Mutating a minibinder against a bacterial DUF1579 domain-containing protein

Target sequence: MKHSLVSFTRFALVTAVVLLGNSARAEDKEKSKPVELELIKASIGVWDAACEVWPQGRDKESVKLKGVETNRAYGEYWLASDFESEFMGQVSKVHSIVGYDLNQGKLVGKIIDHGPYMATMTGDYDQKAKTITWTTKVKTSSGKPMEQKTTVTLKSADKRLLVLSMLNQNTKKFSEFMRITYTRRK

Starting binder: MERIVVEGSPQGVKDFLLSKGLDEEEIEALFASYKELEEMYLARPSPSGLSKFLYAGAEIVRDKNGNRYLVFVYLSDPDDPDIVTAEIYKMP

Here is the predicted structure of the unmutated complex.
């Protein structure tokens, strides 16, 4: 009881991770443009979010809430993302900047909410699986690393599935903590 | 009841929640959840929205009539772990 629940609540900022849209055909980028730029471009727009959270673990009751993510280009390489959710009458906001860092050849991002904290993440796109994996590592004051993994699966041009999982330090297994289904708003 | 917010010592907040008729075992689980975060220095003051699920102790707690409440306990002051805030939301 105790350890499983607290392990799920221990990790990092909830990531309203920038959803990279399904390029569907993953248009060939042999013209020297990284495929990640097309993913960023496909993410532009307004997305409705259906969120489900398991604060006590997946074998217990979930909490459901709704959100909206508004994604705008900032130049060619960056996406500015505003996520807003309503939670039992309370509005919550997350702002992020994500993009493709040419110097590193990786997806990178920073996320803030309207509290005092920021998280930094890196991402890898698996084109075959149509899945972006975002990794955030948090170093505790005890020196133990904590790791959050967020996958975003491109179901279609207009539908994405975000799964946030947490590493349980005792079992060394990731357990799903939160799920967001994004649908592009017409 | 839209939202109830109470601040105080961990024991003072626990006593307040018990005084409202909330289930003792579930309140103990809530504070055990918060204590683990505090012991790992992951408890964060003033979490918002979805961040409450990551940086606060969280529990679905019942009263004697079977009403369900989502309750968070989080750090009130980054410099004083003996001051916590509870937020109570009645669930449908």
């Amino acid at each position: 009881m105790k350890h499983s629940l607290v392990s799920f609540t221990r990790f990092a900022l909830v990531t309203a991770v920038v959803l990279l849209g399904n390029s569907a055909r993953a248009e060939d980028k042999e013209k020297s443009k990284p495929v990640e730029l097309e993913l960023i471009k496909a993410s532009i727009g307004v997305w409705d979010a259906a969120c489900e959270v398991w604060p006590q673990g997946r074998d217990k009751e979930s909490v459901k809430l709704k959100g909206v993510e508004t994604n705008r280009a900032y130049g060619e390489y960056w996406l500015a993302s505003d996520f807003e959710s309503e939670f039992m009458g309370q509005v919550s906001k997350v702002h992020s900047i994500v993009g493709y860092d040419l110097n590193q050849g990786k997806l990178v991002g920073k996320i803030i909410d309207h509290g005092p904290y920021m998280a930094t993440m890196t991402g890898d796109y698996d084109q075959k699986a149509k899945t972006i994996t975002w990794t955030t590592k948090v170093k505790t004051s005890s020196g133990k690393p904590m790791e959050q993994k967020t996958t975003v699966t491109l179901k279609s041009a207009d539908k994405r599935l975000l799964v946030l999982s947490m590493l349980n330090q005792n079992t060394k297994k990731f357990s799903e903590f939160m799920r967001i289904t994004y649908t592009r708003r017409k | 009841m839209e939202r109830i917010v109470v601040e105080g010592s961990p024991q003072g907040v626990k006593d307040f929640l018990l005084s409202k008729g909330l289930d003792e075992e579930e309140i103990e689980a809530l504070f055990a959840s918060y204590k683990e975060l505090e012991e790992m220095y992951l408890a964060r003051p003033s979490p918002s929205g979805l961040s409450k699920f990551l940086y606060a102790g969280a529990e679905i707690v019942r009263d004697k009539n079977g009403n369900r409440y989502l309750v968070f306990v989080y750090l009130s002051d980054p410099d004083d772990p003996d001051i916590v805030t509870a937020e109570i939301y009645k669930m449908p």

Every structure and outcome here comes from a computer prediction, not a laboratory measurement.

1. Problem: With the starting binder as the current lead, what does the loop mutation Y41->F do? Solution: Binding is predicted to stay about the same. Tyrosine rests against target S141, while phenylalanine lies against its neighbours T140 and S142, so the hydroxyl appears dispensable. The mutation is not kept.

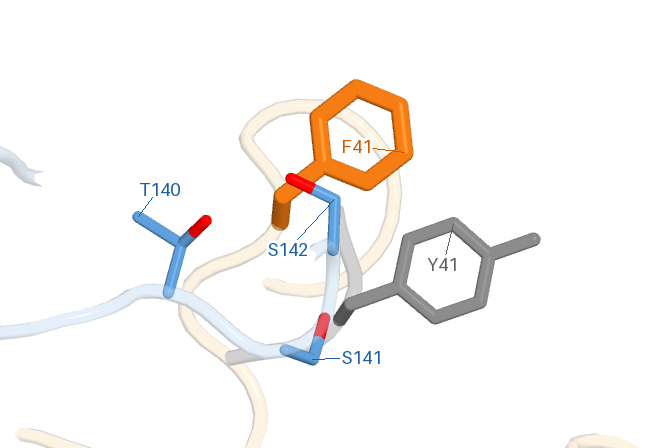
Y41->F near target T140, S141 and S142, with the old side chain gray, the new one orange and target residues blue. In every panel, a dashed line is a polar contact in that particular model; the text counts only contacts that most of the models share.

2. Problem: Does moving a side-chain branch matter, as with L50->I in binder helix 3? Solution: Predicted binding hardly changes, and leucine stays. Leucine meets the hydrophobic target residues L65, F83 and M178. In a shifted pose, isoleucine loses F83 but keeps the others, which apparently serves as well.

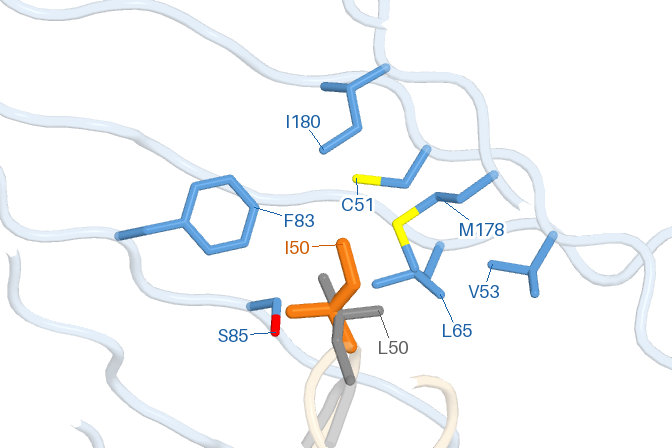
L50->I among target residues including L65, F83 and M178.

3. Problem: What follows from R62->M in binder strand 2 together with R68->E in strand 3? Solution: The pair is predicted to diminish binding and is dropped. Both arginines form salt bridges with target E61, and the variant cannot be placed reliably. Losing that attraction and adding a like charge may be responsible, though this trial cannot separate the mutations.

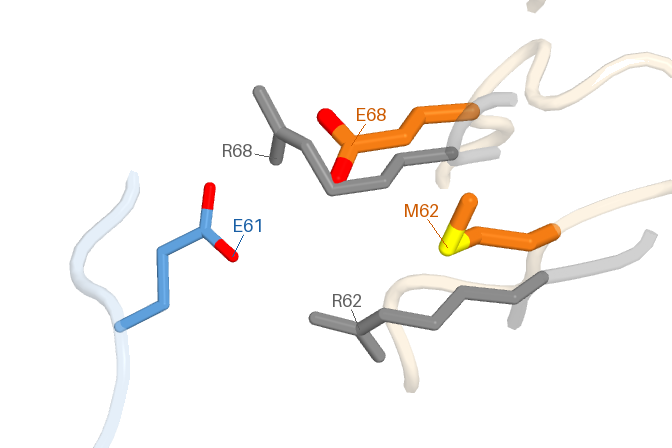
R62->M and R68->E beside target E61.

4. Problem: How does R3->L in binder strand 1 fare? Solution: It leaves predicted binding much as it is and is not adopted. Arginine lies along target Q90, which the shorter leucine only grazes. Elsewhere, binder E39 gains a backbone hydrogen bond with target S141, possibly offsetting the loss.

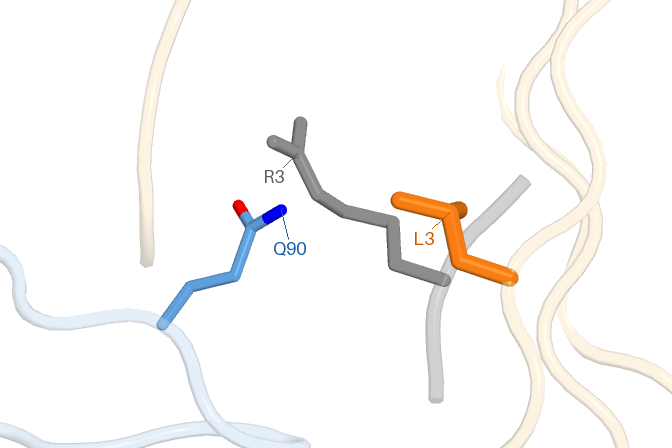
R3->L beside target Q90.

5. Problem: What about K90->R in binder strand 4? Solution: No real change in binding is predicted, so lysine stays. It only brushes target M88, and arginine finds no lasting contact, suggesting that this position contributes little to the interface.

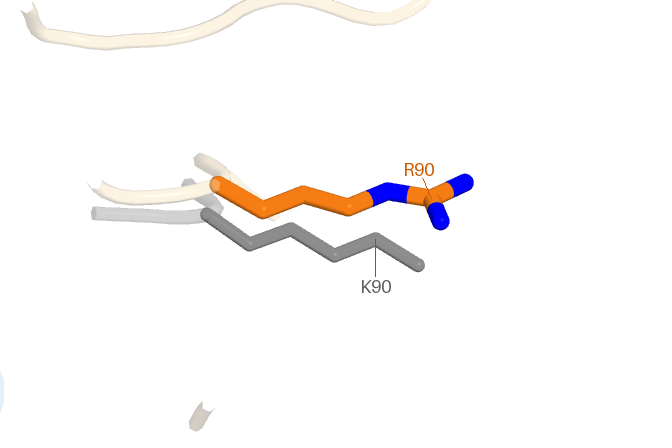
K90->R, with no target residue close enough to draw.

6. Problem: What happens when F53->L replaces an aromatic ring in binder helix 3? Solution: Binding is predicted to hold level, and the current lead stands. Phenylalanine touches target V53, P55, V63, F87 and F177, whereas leucine reaches only V53 and F87. The pose shifts and binder I60 meets target Q56, which may compensate for the smaller side chain.

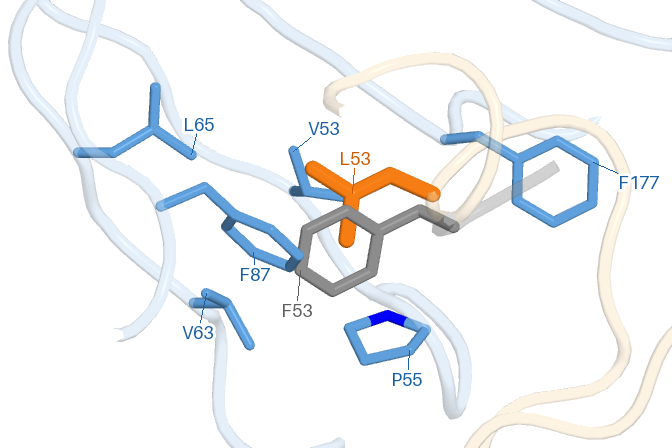
F53->L among target V53, P55, V63, L65, F87 and F177.

7. Problem: How does the binder respond to L54->R, also in helix 3? Solution: This mutation is predicted to diminish binding and is set aside. Leucine nestles against target F11, A12, L13 and F177, while the arginine variant has no dependable pose. Such nonpolar surroundings probably cannot repay the cost of stripping water from a charge.

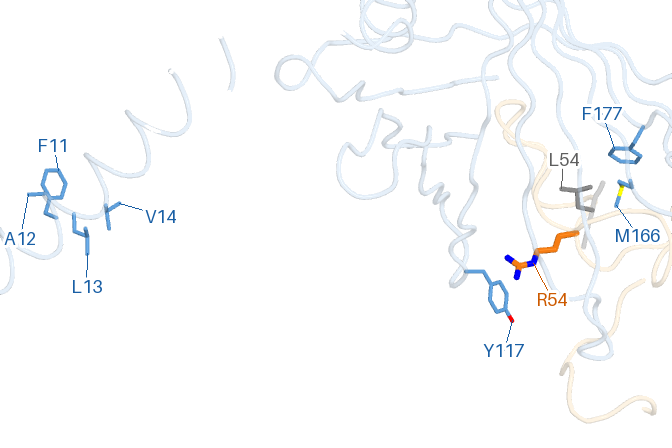
L54->R near target residues including F11, A12, L13 and F177.

8. Problem: What does Y55->I do at the next helix position? Solution: Predicted binding is essentially unchanged, and tyrosine stays. It touches target A12 and hydrogen bonds to that residue's backbone, whereas isoleucine holds no stable contact. As the pose shifts, binder E39 gains a backbone hydrogen bond with target S141 and binder R44 leaves target Y117. The A12 contact seems replaceable.

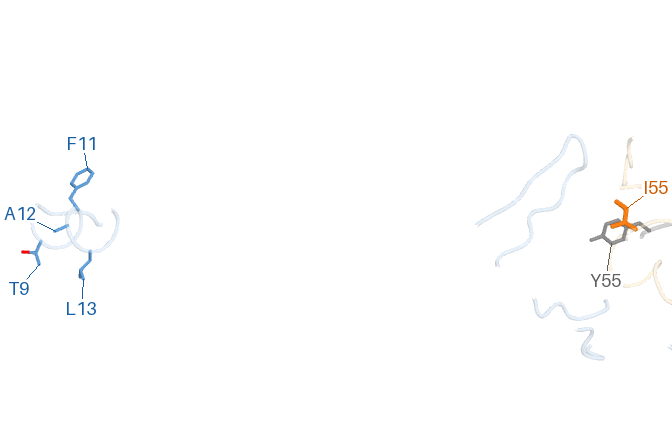
Y55->I near target T9, F11, A12 and L13.

9. Problem: What is the effect of E59->A in binder strand 2? Solution: It is predicted to boost binding, and the variant becomes the current lead. Glutamate both touches and hydrogen bonds to target Q56; alanine keeps only the packing, in a shifted pose. The hydrogen bond may be worth less than the cost of confining a flexible, charged side chain.

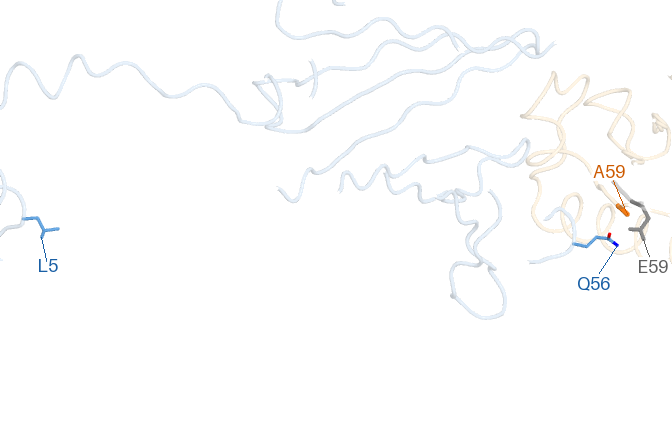
E59->A near target L5 and Q56.

10. Problem: How do L42->F in a binder loop and F53->D in helix 3 fare together? Solution: They are predicted to diminish binding greatly, and neither is kept. The binder adopts a different pose, with position 42 trading target M146 for F177. Aspartate 53 loses phenylalanine's whole hydrophobic patch and merely skims target Y117 and S141. Since leucine is tolerated there, the charge is a plausible cause, but L42->F may contribute.

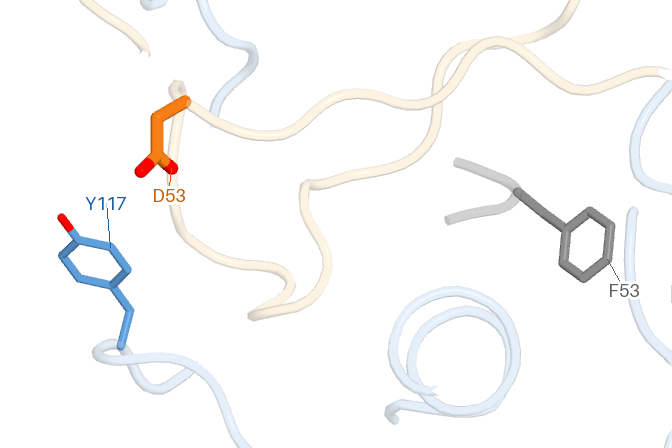
F53->D near target Y117, with the old binder laid onto the new pose.

11. Problem: What comes of pairing Y41->G in a binder loop with G49->I in helix 3? Solution: A boost in binding is predicted, and both join the current lead. Glycine 41 gives up tyrosine's packing on target T140. Where glycine 49 scarcely reaches target S92, isoleucine makes a backbone hydrogen bond to it and presses against target L65 and F87. The pose shifts: binder E39 and M40 gain backbone hydrogen bonds to target S141, while binder F53 and F72 leave target F87. Added hydrophobic packing and a more flexible loop could each help, so neither earns sole credit.

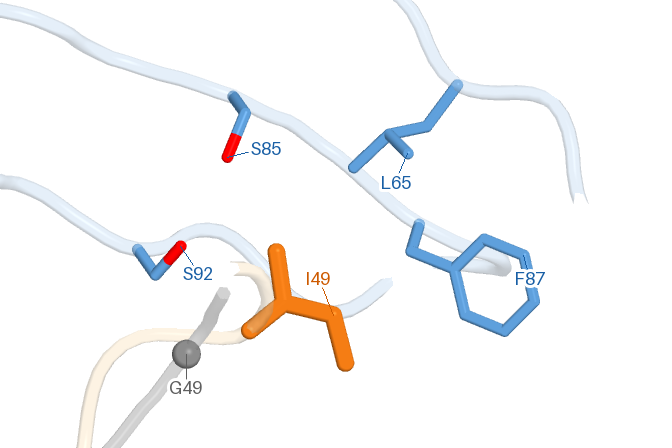
G49->I among target L65, S85, F87 and S92.

12. Problem: What do M40->Q in binder helix 2 and the loop mutation P47->Q do? Solution: Predicted binding stays level, and neither is adopted. Methionine contacts target F8 and M146 and shares a backbone hydrogen bond with S141, while glutamine 40 makes only glancing contacts. Proline lies against target D113, H114 and G115, of which glutamine 47 keeps H114. The contacts do not explain why these losses cost so little.

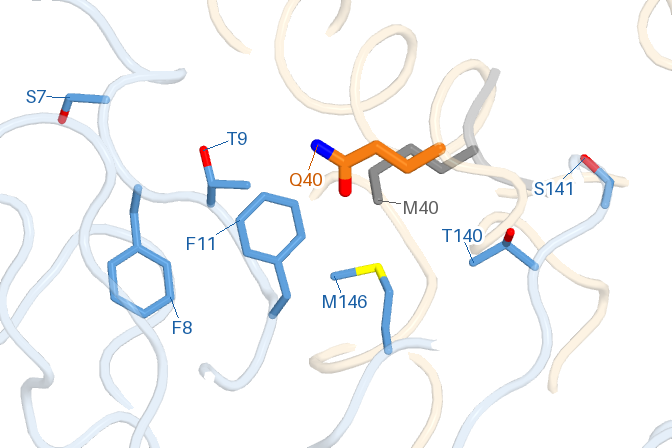
M40->Q near target residues including F8, T140, S141 and M146.

13. Problem: How does K90->R in strand 4 behave in the current lead? Solution: Binding is again predicted to be unaffected, and lysine remains. Either side chain only skirts target M88, as suits a position at the margin of the interface.

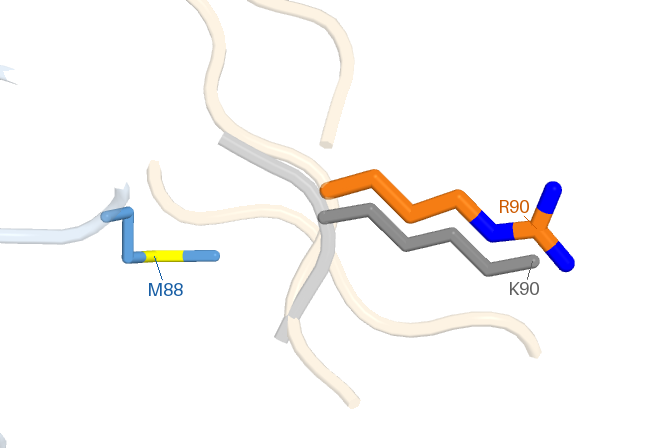
K90->R beside target M88.

14. Problem: What if the binder takes M40->L in helix 2 and P47->D in the following loop? Solution: Little difference in binding is predicted, so the current lead stands. Leucine lightly touches target T140, S141 and S142, and aspartate retains target H114. In the shifted pose, binder G41 and R44 gain backbone hydrogen bonds to target S141 and Y117, respectively. These may balance lost packing, including that of binder I49 on target L65.

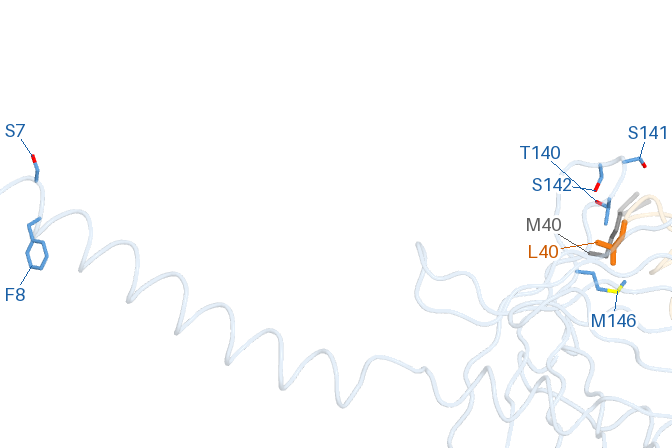
M40->L near target residues including T140, S141, S142 and M146.

15. Problem: And what of M40->K alone in helix 2? Solution: It is predicted to leave binding about the same and is not kept. Lysine loses methionine's packing and backbone hydrogen bond, only grazing target T140, S141 and Q169, while binder R44 gains a hydrogen bond to the backbone of target K139. Position 40 appears to accept varied chemistry.

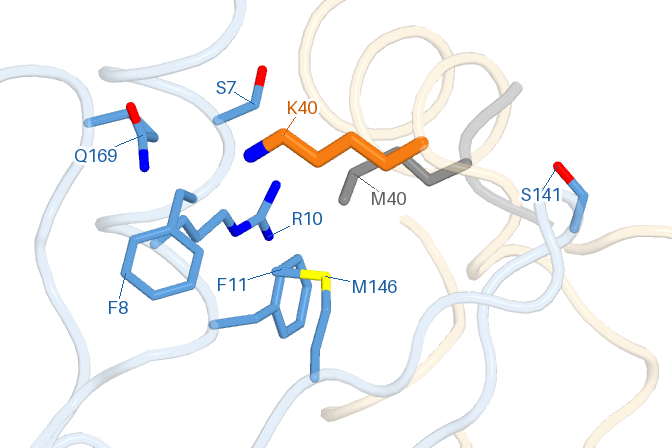
M40->K near target residues including F8, S141, M146 and Q169.

16. Problem: What results from the binder loop mutation P47->K with L54->K in helix 3? Solution: Binding is predicted to diminish sharply, and both are discarded. In the current lead, proline meets target D113 through G115, and leucine meets target R10, F11, A12 and F177. The variant has no trustworthy placement. Position 47 tolerates other replacements, whereas L54->R fares poorly, so charge at 54 is the likelier cause, though this trial does not isolate it.

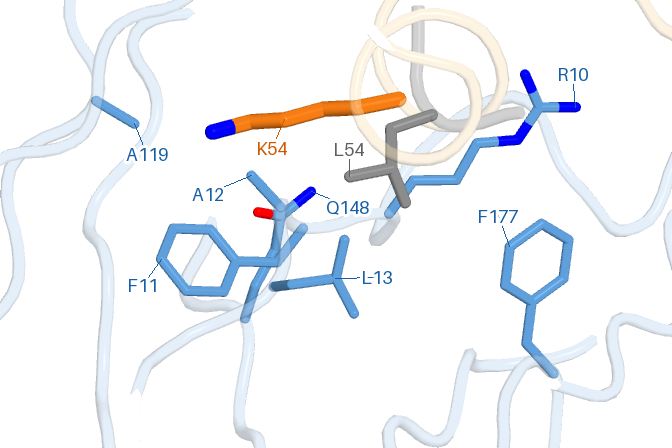
L54->K near target residues including R10, F11, A12 and F177, with the variant laid onto the earlier design's pose.

17. Problem: What does L50->Y in binder helix 3 do? Solution: Tyrosine is predicted to boost binding and enters the current lead. Leucine contacts target L13, L65 and F83, while tyrosine sits against target C51, F83, S85 and M178 and hydrogen bonds to S85. With the shift in pose, binder S46 replaces S51 as a hydrogen-bond partner of target D113. A ring with a polar tip seems to suit this mostly nonpolar pocket, offering a bond that neither a leucine nor an isoleucine side chain can make.

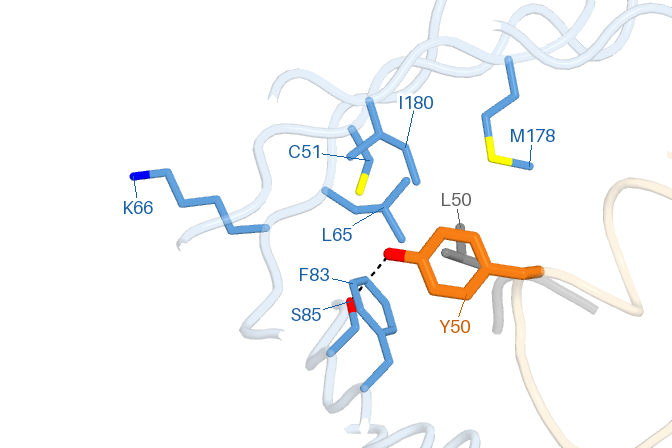
L50->Y among target residues including C51, L65, F83, S85 and M178.

18. Problem: How does A58->F in binder strand 2 fare? Solution: It is predicted to diminish binding, so alanine stays. Alanine hardly reaches target P55 and Q56, whereas phenylalanine settles against target V53, P55 and F177. The pose shifts, however, and despite some gains elsewhere, binder R3 loses target Q90 and binder E39 loses its hydrogen bond to target S141. The ring may crowd a patch that binder F53 already serves.

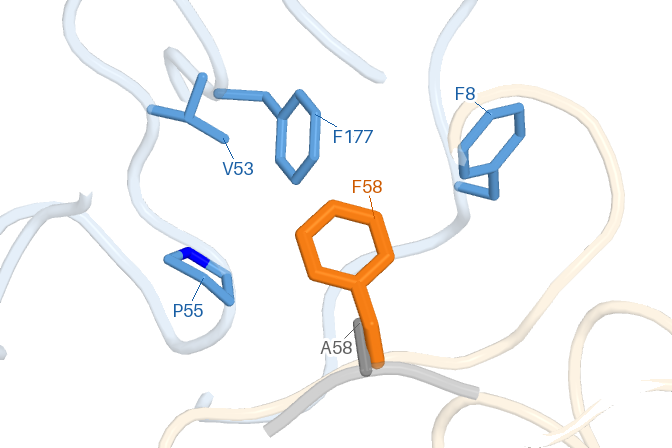
A58->F near target F8, V53, P55 and F177.

The best design overall carries Y41->G, G49->I, L50->Y and E59->A, which together are predicted to boost binding greatly over the start.

Final binder: MERIVVEGSPQGVKDFLLSKGLDEEEIEALFASYKELEEMGLARPSPSIYSKFLYAGAAIVRDKNGNRYLVFVYLSDPDDPDIVTAEIYKMP

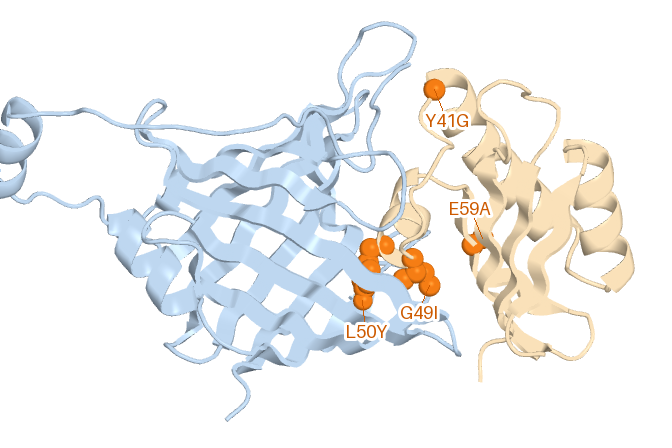
The whole final complex, with the target pale blue, the binder pale orange and side chains that differ from the start as orange spheres.

The predictions favor an interface centred on a hydrophobic binder helix 3. Isoleucine at 49, tested only alongside glycine at 41, covers target L65 and F87. Tyrosine at 50 combines packing on target F83 and M178 with a hydrogen bond to S85. Position 53 suits phenylalanine or leucine against the patch around target V53, and position 54 suits leucine against target M166 and F177.

Around that core, the predictions favor small side chains at binder 58 and 59, near target Q56, and positive charge facing target E61, as binder R68 provides. Binder positions 40, 47 and 90 appear more permissive. The changes to avoid are a positive charge at binder 54, a bulky ring at 58 and, on the evidence of paired mutations, aspartate at 53 or the loss of both arginines at 62 and 68.